The target here is a PadR family transcriptional regulator from Nonomuraea, possibly one domain of it. The binder is a nanobody of 121 residues. Each chain is numbered sequentially from its first residue as shown.

Target sequence: MLPFVLLALAEAPMHGYVLAARMADLSFRRAAEDPSVVYRVLRQLAADDMVTDEWVLGDDAPPRRTYRLTPSGEAYLHERAADLRRQARRIEVFLDRYRQLFPHETAADSTSRRTREPRTPDGRKASG
Starting design: QVQLVESGGGLVQAGGSLRLSCAASGFLYNVKIMRWYRQAPGKEREWVAAILSREGSAYYADSVKGRFTISRDNAKNTVYLQMNSLKPEDTAVYYCNVISAESEDGGRAYWGQGTQVTVSA

Predicted complex (target, then binder):
């Protein structure tokens, strides 16, 4: 979840509640069940100088925090992206070997002669 | 206990150079990013540079870009800052920082105690 918080803030500064909604929309189950998980991630990122926050005071609304990526946070986002790329490669290696060892399990959809179904691995998480 | 220890600070004339080192006194798991910060008297601590542990990509604050070079030795968990063309405004305590990943959703920050750099006019 932390990498996706950094990625979202790289697009634009935003309020914590918008971040929580986006994490839930990406099907992070923990964020959908308990939005406070997103705020714990934001507190950690702020403590490490990866994000800054600013209270935005309205005339007739409660104060809200707007979060922004710092330059060091942008550098950290690049590290997180590279790490995720390495993880994705490991997943692809696993699925390629799985298909080689168990062609009947992946070919089960193909034995019904439905050539329109994709043959690419489907093991990546929807929240990826 | 892991401690980061900075060294290489000192007094230098403007236009001079210094090389800072930062070494860990213990074992750090899965270091992700190594950073340098500095704090001048009466000012807030500011970010100076970062290097990605595995990729080796380096990032710099605009105020030091082209003059400072960050580098690393991952085998020793050591980070360096080569400071060239030093200016009096570079005078500060320089702090080393390391983020190690304790889990996929979090890391732990380690800070050194700092080393003084003084640049005389």
């Amino acid at each position: 979840m932390l990498p996706f918080v950094l990625l979202a803030l790289a697009e634009a500064p935003m309020h914590g509640y918008v971040l929580a909604a986006r994490m839930a929309d990406l099907s992070f189950r923990r964020a959908a069940e308990d939005p406070s998980v997103v705020y714990r991630v934001l507190r950690q990122l702020a403590a490490d100088d990866m994000v800054t926050d600013e209270w935005v005071l309205g005339d007739d609304a409660p104060p809200r925090r707007t979060y922004r990526l710092t330059p060091s946070g942008e550098a950290y986002l690049h590290e997180r992206a590279a790490d995720l790329r390495r993880q994705a490669r490991r997943i692809e290696v696993f699925l390629d070997r799985y298909r080689q060892l168990f062609p009947h399990e992946t070919a089960a959809d193909s034995t019904s002669r439905r050539t329109r179904e994709p043959r690419t691995p489907d093991g990546r998480k929807a929240s990826g | 206990q892991v401690q980061l220890v900075e060294s290489g600070g000192g007094l230098v004339q403007a236009g001079g150079s210094l090389r800072l080192s930062c070494a860990a006194s213990g074992f750090l798991y899965n270091v992700k990013i190594m950073r340098w910060y500095r704090q001048a008297p009466g000012k807030e601590r500011e970010w100076v540079a970062a290097i990605l542990s595995r990729e080796g990509s380096a990032y710099y604050a605009d105020s030091v870009k082209g003059r400072f070079t960050i580098s690393r030795d991952n085998a020793k968990n050591t980070v360096y800052l080569q400071m060239n063309s030093l200016k009096p405004e570079d005078t500060a305590v320089y702090y080393c920082n390391v983020i190690s990943a304790e889990s996929e959703d979090g890391g732990r920050a380690y800070w050194g105690q700092g080393t003084q750099v003084t640049v005389s006019a």

The starting design sets its three CDRs against a largely helical surface of the target. In CDR1, Lys32 forms salt bridges with the target's Glu79 and Asp83, Ile33 packs on target Ala75 and Tyr76, and Arg35 hydrogen-bonds to Ser72 and to the backbone of Asp48. In CDR2, Leu52 and Tyr59 both reach target His78, while Glu55 pairs with target Arg86, a residue that also lies close to the like-charged Arg54. In CDR3, Ile99 packs on target Met50 and Tyr76, Asp105 forms a salt bridge with target Arg30, and the backbone of Gly107 hydrogen-bonds to target Gln44. All structures, and all verdicts on binding, come from computation, not from experiment. The starting design is the first reference, and each variant is compared with the reference of its moment.

Ile33Leu + Glu104Phe is predicted to bind worse than the reference, which stays in place. In CDR1, Ile33 packs on target Ala75 and Tyr76, while Leu33 keeps only Tyr76. In CDR3, Glu104 makes little contact with target Arg80 and Gln87, and Phe104 finds no steady partner at all. A hydrophobic ring without a partner probably adds little, though the two substitutions are not separated here.

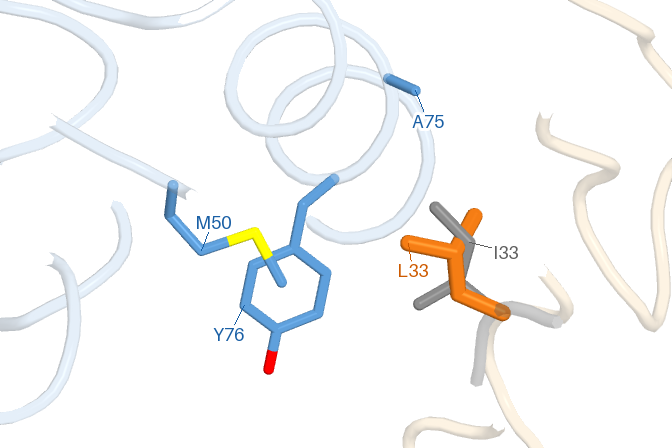
Ile33Leu in close-up, with the old side chain in gray, the new one in orange, and target Met50, Ala75 and Tyr76 in blue. Only one of the repeated predictions is pictured each time, with dashes for its possible hydrogen bonds; the text counts only contacts that most of the models share.

Glu104Asp + Asp105Asn + Gly107Tyr leaves predicted binding about where it was, and the reference is unchanged. All three positions are in CDR3. Asp104 makes no steady contact, and Asn105 loses the salt bridge with target Arg30. Tyr107 keeps the backbone hydrogen bond to target Gln44, and its side chain adds hydrogen bonds to Asp48 and to the backbone of Gln44, along with packing on Leu2, Leu45 and Tyr76. The new tyrosine contacts may offset the lost charge pair.

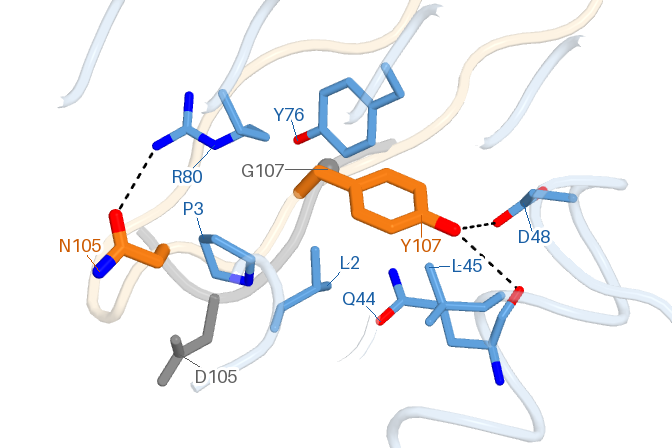
Gly107Tyr and Asp105Asn beside target Leu2, Gln44, Leu45, Asp48 and Tyr76.

Tyr59Phe + Asp105Asn + Gly107Phe is predicted to bind much worse, so the starting design remains the reference. There, Tyr59 in CDR2 packs on target Ala75 and His78, Asp105 pairs with Arg30, and Gly107 holds Gln44 through its backbone. The model finds no reliable placement for the variant, so its contacts cannot be read. Asn105 also occurs in the previous variant without such a drop, which makes it an unlikely sole cause.

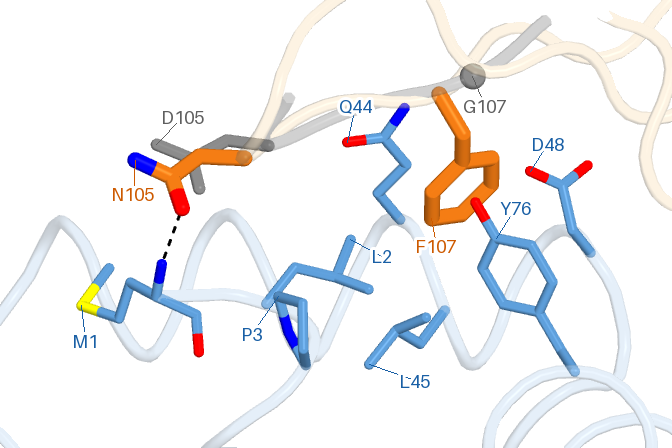
Gly107Phe and Asp105Asn, drawn with target Leu2, Gln44, Leu45, Asp48 and Tyr76.

Leu52Thr + Gly107Tyr is predicted to strengthen binding and becomes the new reference. In CDR2, Leu52 packs on target His78 and Glu79, and Thr52 packs on Ala75 and Glu79 instead. Tyr107 again packs across Leu2, Leu45 and Tyr76, now touching Met50 as well, and hydrogen-bonds to Asp48 and Gln44. Nearby, Lys32 loses its salt bridge with target Glu79, while the backbone of Arg54 gains a hydrogen bond to that residue. Tyrosine plausibly suits this mixed patch because it brings both an aromatic ring and a hydroxyl, but the share owed to Thr52 is unknown.

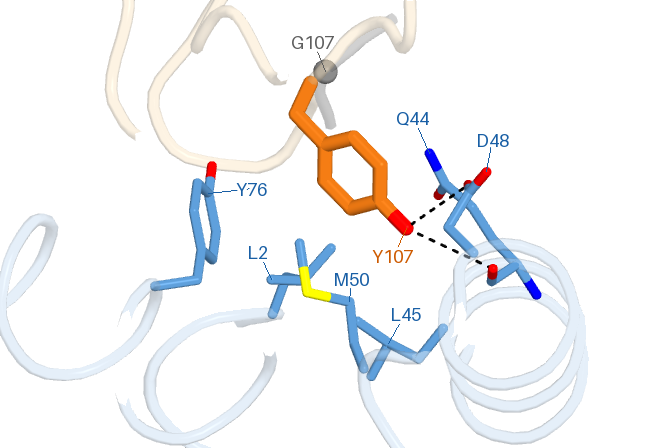
Gly107Tyr among target Leu2, Gln44, Leu45, Asp48, Met50 and Tyr76.

With Ile33Asn + Arg54Lys, binding is predicted to be much weaker, and the reference holds. Ile33 packs on target Met50, Ala75 and Tyr76; Asn33 keeps only Tyr76. In CDR2, Arg54 hydrogen-bonds to Glu79 through its backbone and packs on Ala82, whereas Lys54 packs only on the like-charged Arg86. The whole pose also shifts. A polar asparagine is probably a poor match for Met50 and Ala75, though the lysine may contribute to the loss.

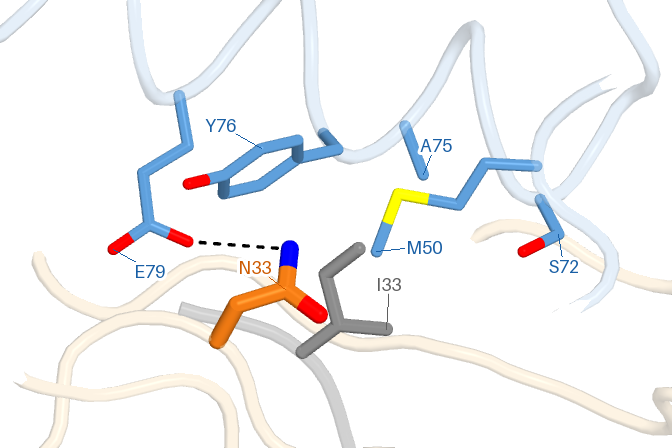
Ile33Asn near target Met50, Ala75 and Tyr76.

Arg35Asn + Ser53Thr + Arg54Ser is predicted to bind better, and it takes over as the reference. Asn35 keeps the hydrogen bond to target Ser72 but gives up the one to the backbone of Asp48. In CDR2, Thr53 gains a backbone hydrogen bond to target Glu79. Ser54 keeps its own backbone bond to Glu79, and its side chain hydrogen-bonds to Glu79 and Arg86. Glu55 also gains a salt bridge with target Arg85. Removing a positive charge beside Arg86 likely helps, although no variant isolates that substitution.

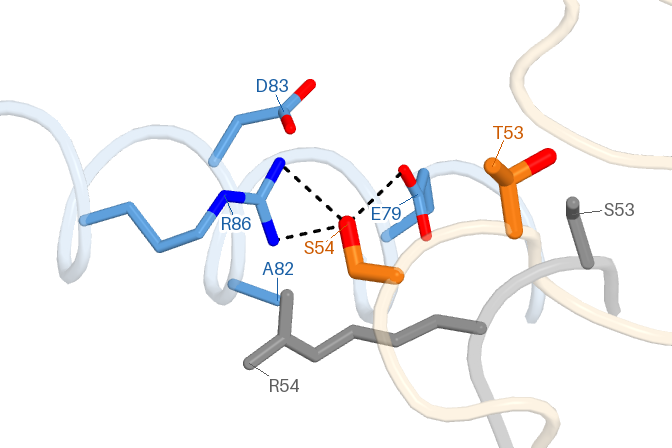
Arg54Ser and Ser53Thr facing target Glu79, Ala82, Asp83 and Arg86.

Ile33Leu + Ala101Leu + Glu104Phe is predicted to improve on the reference and replaces it. Leu33 keeps the packing on target Ala75 and Tyr76. In CDR3, Ala101 makes little contact, while Leu101 packs on Arg80. Glu104 hydrogen-bonds to Gln87 and, through its backbone, to Arg80; Phe104 keeps the backbone bond and packs on Pro3, Phe4 and Leu84. Two of these substitutions did not help the starting design, where Phe104 had no steady contact. Here its hydrophobic ring has hydrophobic partners, which may explain the difference.

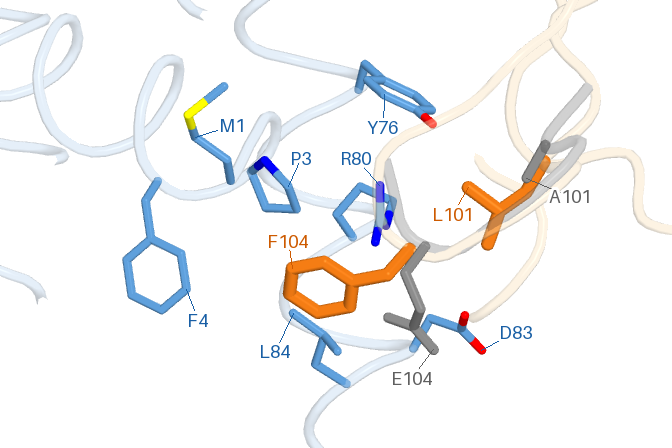
Glu104Phe and Ala101Leu near target Pro3, Phe4, Arg80 and Leu84.

Thr52Val + Tyr59Trp, both in CDR2, is predicted to weaken binding greatly, and the reference stays. The substituted residues give little warning of this: Val52 still packs on target Glu79 and adds Ala75, and Trp59 keeps Ala75 and His78, just as Tyr59 does. The losses lie nearby, where Lys32 no longer pairs with target Asp83 and Ser54 no longer hydrogen-bonds to Arg86. The bulkier tryptophan may disturb its surroundings, but the contacts do not settle the matter.

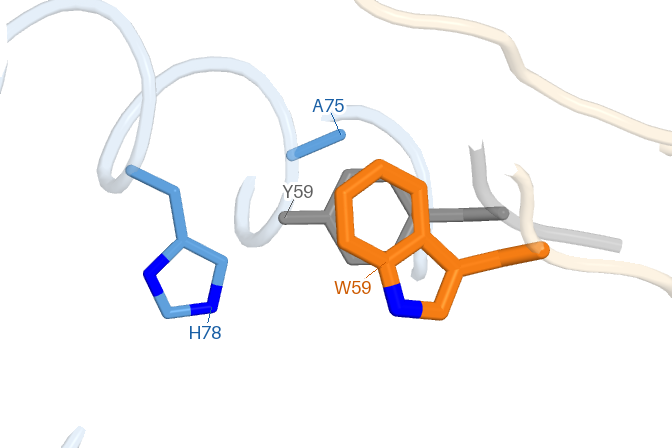
Tyr59Trp against target Ala75 and His78.

Thr53Val + Leu101Arg + Asp105Asn is predicted to bind about as well as the reference, which is kept. Val53 retains the backbone hydrogen bond to target Glu79. Arg101 packs on the like-charged Arg80, as Leu101 does, but also forms a salt bridge with Asp83. Asn105 loses the salt bridge with Arg30 yet keeps its packing on Met1 and Leu2 and its hydrogen bonds to their backbones. One charge pair gained and one lost may roughly cancel.

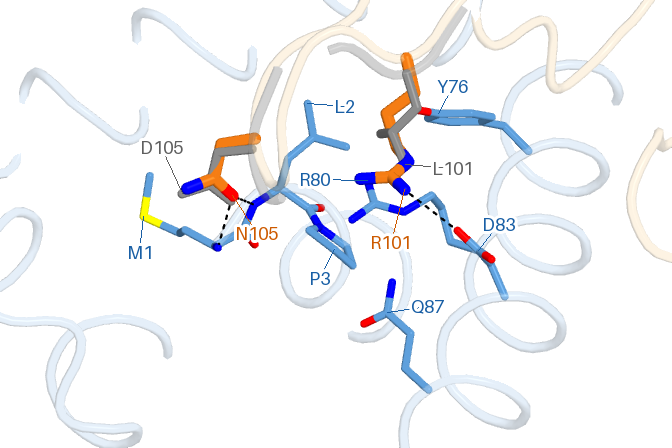
Asp105Asn and Leu101Arg with target Met1, Leu2, Arg80 and Asp83.

Thr53Asp + Ile99Leu + Leu101Pro is predicted to bind worse, leaving the reference as it is. Asp53 keeps the backbone bond to target Glu79 but brings a second negative charge close to it. Leu99 packs on Met50 and Tyr76 exactly as Ile99 does, and Pro101 touches both Tyr76 and Arg80. Repulsion between Asp53 and Glu79 is a plausible contributor, with the other two substitutions not excluded.

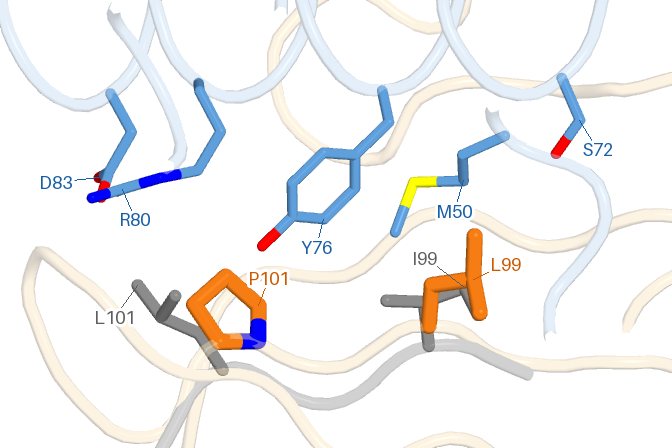
Ile99Leu and Leu101Pro near target Met50, Tyr76 and Arg80.

Leu33Trp + Tyr59Met + Ala109Arg is predicted to bind much worse, and the reference does not change. In the reference, Leu33 and Tyr59 both pack on target Ala75, with Leu33 also on Tyr76 and Tyr59 on His78, while Ala109 in CDR3 packs on Asp48. No trustworthy pose emerges for the variant, so the contacts cannot show which substitution matters most. Tryptophan's bulk at position 33 is one possible problem.

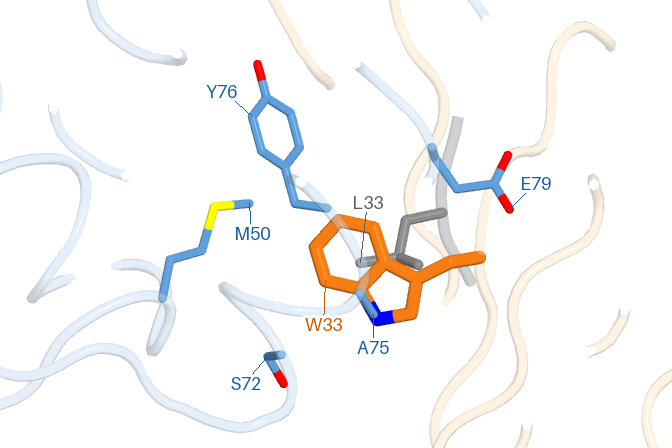
Leu33Trp beside target Met50, Ser72, Ala75 and Tyr76.

Leu33Tyr + Leu101Gly + Phe104Leu is predicted to weaken binding by a wide margin, so the reference stands. Tyr33 actually gains contacts, packing on target Met50, Ala75 and Tyr76 and hydrogen-bonding to Ser72. In CDR3, however, Gly101 drops the packing on Arg80, and Leu104 keeps only its backbone bond to Arg80, losing Pro3, Phe4 and Leu84. The lost hydrophobic packing in CDR3 probably outweighs what Tyr33 adds.

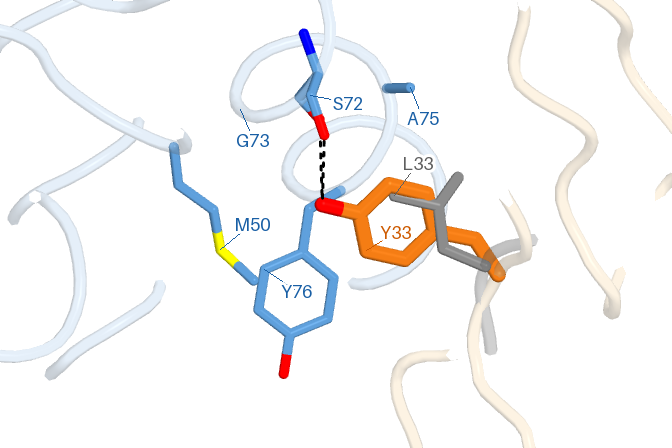
Leu33Tyr with target Met50, Ser72, Ala75 and Tyr76.

Tyr59Ala + Ser103Lys + Asp105Glu is predicted to bind far less well than the reference, which remains. The binder moves to a different pose. Ala59 now packs on target Leu57 instead of Ala75 and His78, Lys103 makes no steady contact, and Glu105 loses everything Asp105 had with Met1, Leu2 and Arg30. Alanine is too small to replace tyrosine's ring, which may help to unseat the binder, but the three effects are not separable.

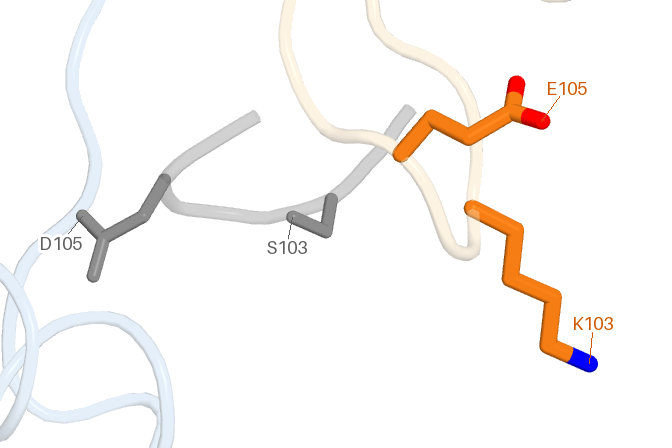
Asp105Glu and Ser103Lys, with the old binder laid onto the new pose and no target residue close enough to be drawn.

Lys32Tyr + Phe104Leu is also predicted to bind much worse, and the reference is retained. Tyr32 packs on target Tyr76, Glu79, Arg80 and Asp83 and hydrogen-bonds to the last two, but the salt bridge from Lys32 to Asp83 is gone. Leu104 loses Pro3, Phe4 and Leu84 along with the backbone bond to Arg80. Losing a positive charge beside acidic Glu79 and Asp83 is a likely cost, with the smaller residue at 104 a possible second one.

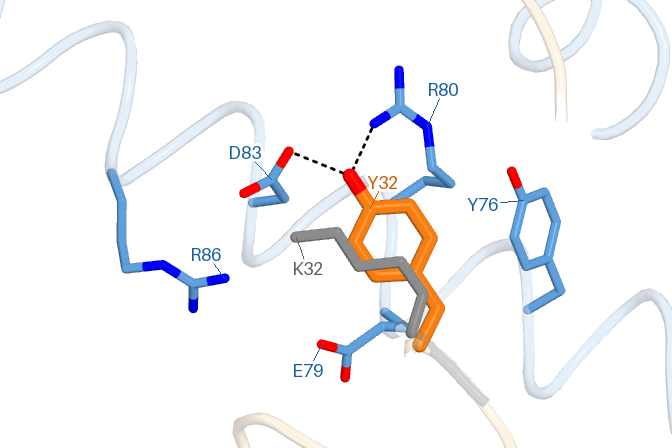
Lys32Tyr amid target Tyr76, Glu79, Arg80, Asp83 and Arg86.

Leu33Glu + Asp105Glu + Tyr107Arg is predicted to bind much worse than the reference. It replaces Leu33's packing on target Ala75 and Tyr76 with a charge, lengthens the acid that pairs with Arg30, and removes the tyrosine that spans Leu2 to Tyr76. The model gives no dependable pose, so the contacts do not apportion the loss. A charged residue facing Ala75 and Tyr76 is an unpromising exchange in any case.

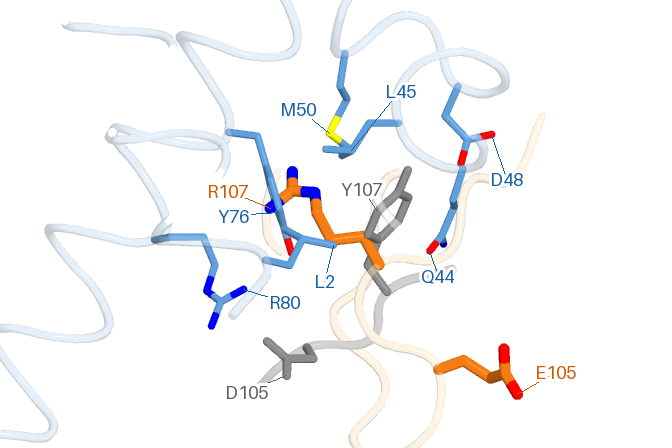
Tyr107Arg and Asp105Glu, with the variant laid onto the earlier pose near target Leu2, Gln44, Asp48 and Met50.

The overall best is therefore the variant that introduced Leu33, Leu101 and Phe104, on top of Thr52, Tyr107, Asn35, Thr53 and Ser54. It is predicted to bind far better than the starting design, in a confidently modelled pose.

Final design: QVQLVESGGGLVQAGGSLRLSCAASGFLYNVKLMNWYRQAPGKEREWVAAITTSEGSAYYADSVKGRFTISRDNAKNTVYLQMNSLKPEDTAVYYCNVISLESFDGYRAYWGQGTQVTVSA

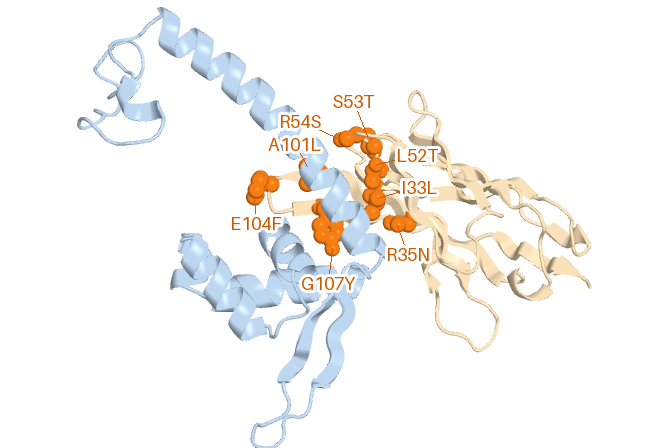
The whole final complex, with the target in pale blue, the binder in pale orange, and the side chains that differ from the start as orange spheres.

For this target, the predictions favor a compact aliphatic residue at 33, against target Ala75 and Tyr76; variants with Asn, Trp, Tyr or Glu there all fare much worse, though always alongside other substitutions. They favor Tyr59, since every variant with Phe, Trp, Met or Ala does badly, again in combination. Tyr107 is the best-supported choice for the patch from Leu2 to Tyr76, and Phe104 suits Pro3, Phe4 and Leu84 once the pose lets it reach them.

Charge should follow the target's own pattern. Lys32 belongs beside Glu79 and Asp83, and small polar residues at 53 and 54 suit the stretch between Glu79 and Arg86, where an added acid at 53 or a base at 54 looks unhelpful. Position 101 tolerates Leu or Arg, while Pro and Gly appear only in weaker variants. Asp105 makes many contacts, yet Asn there twice coincides with unchanged predicted binding, so its charge seems useful but not essential; Glu appears only in variants that do much worse. Because most substitutions were tried together, these are preferences to test one at a time, not settled rules.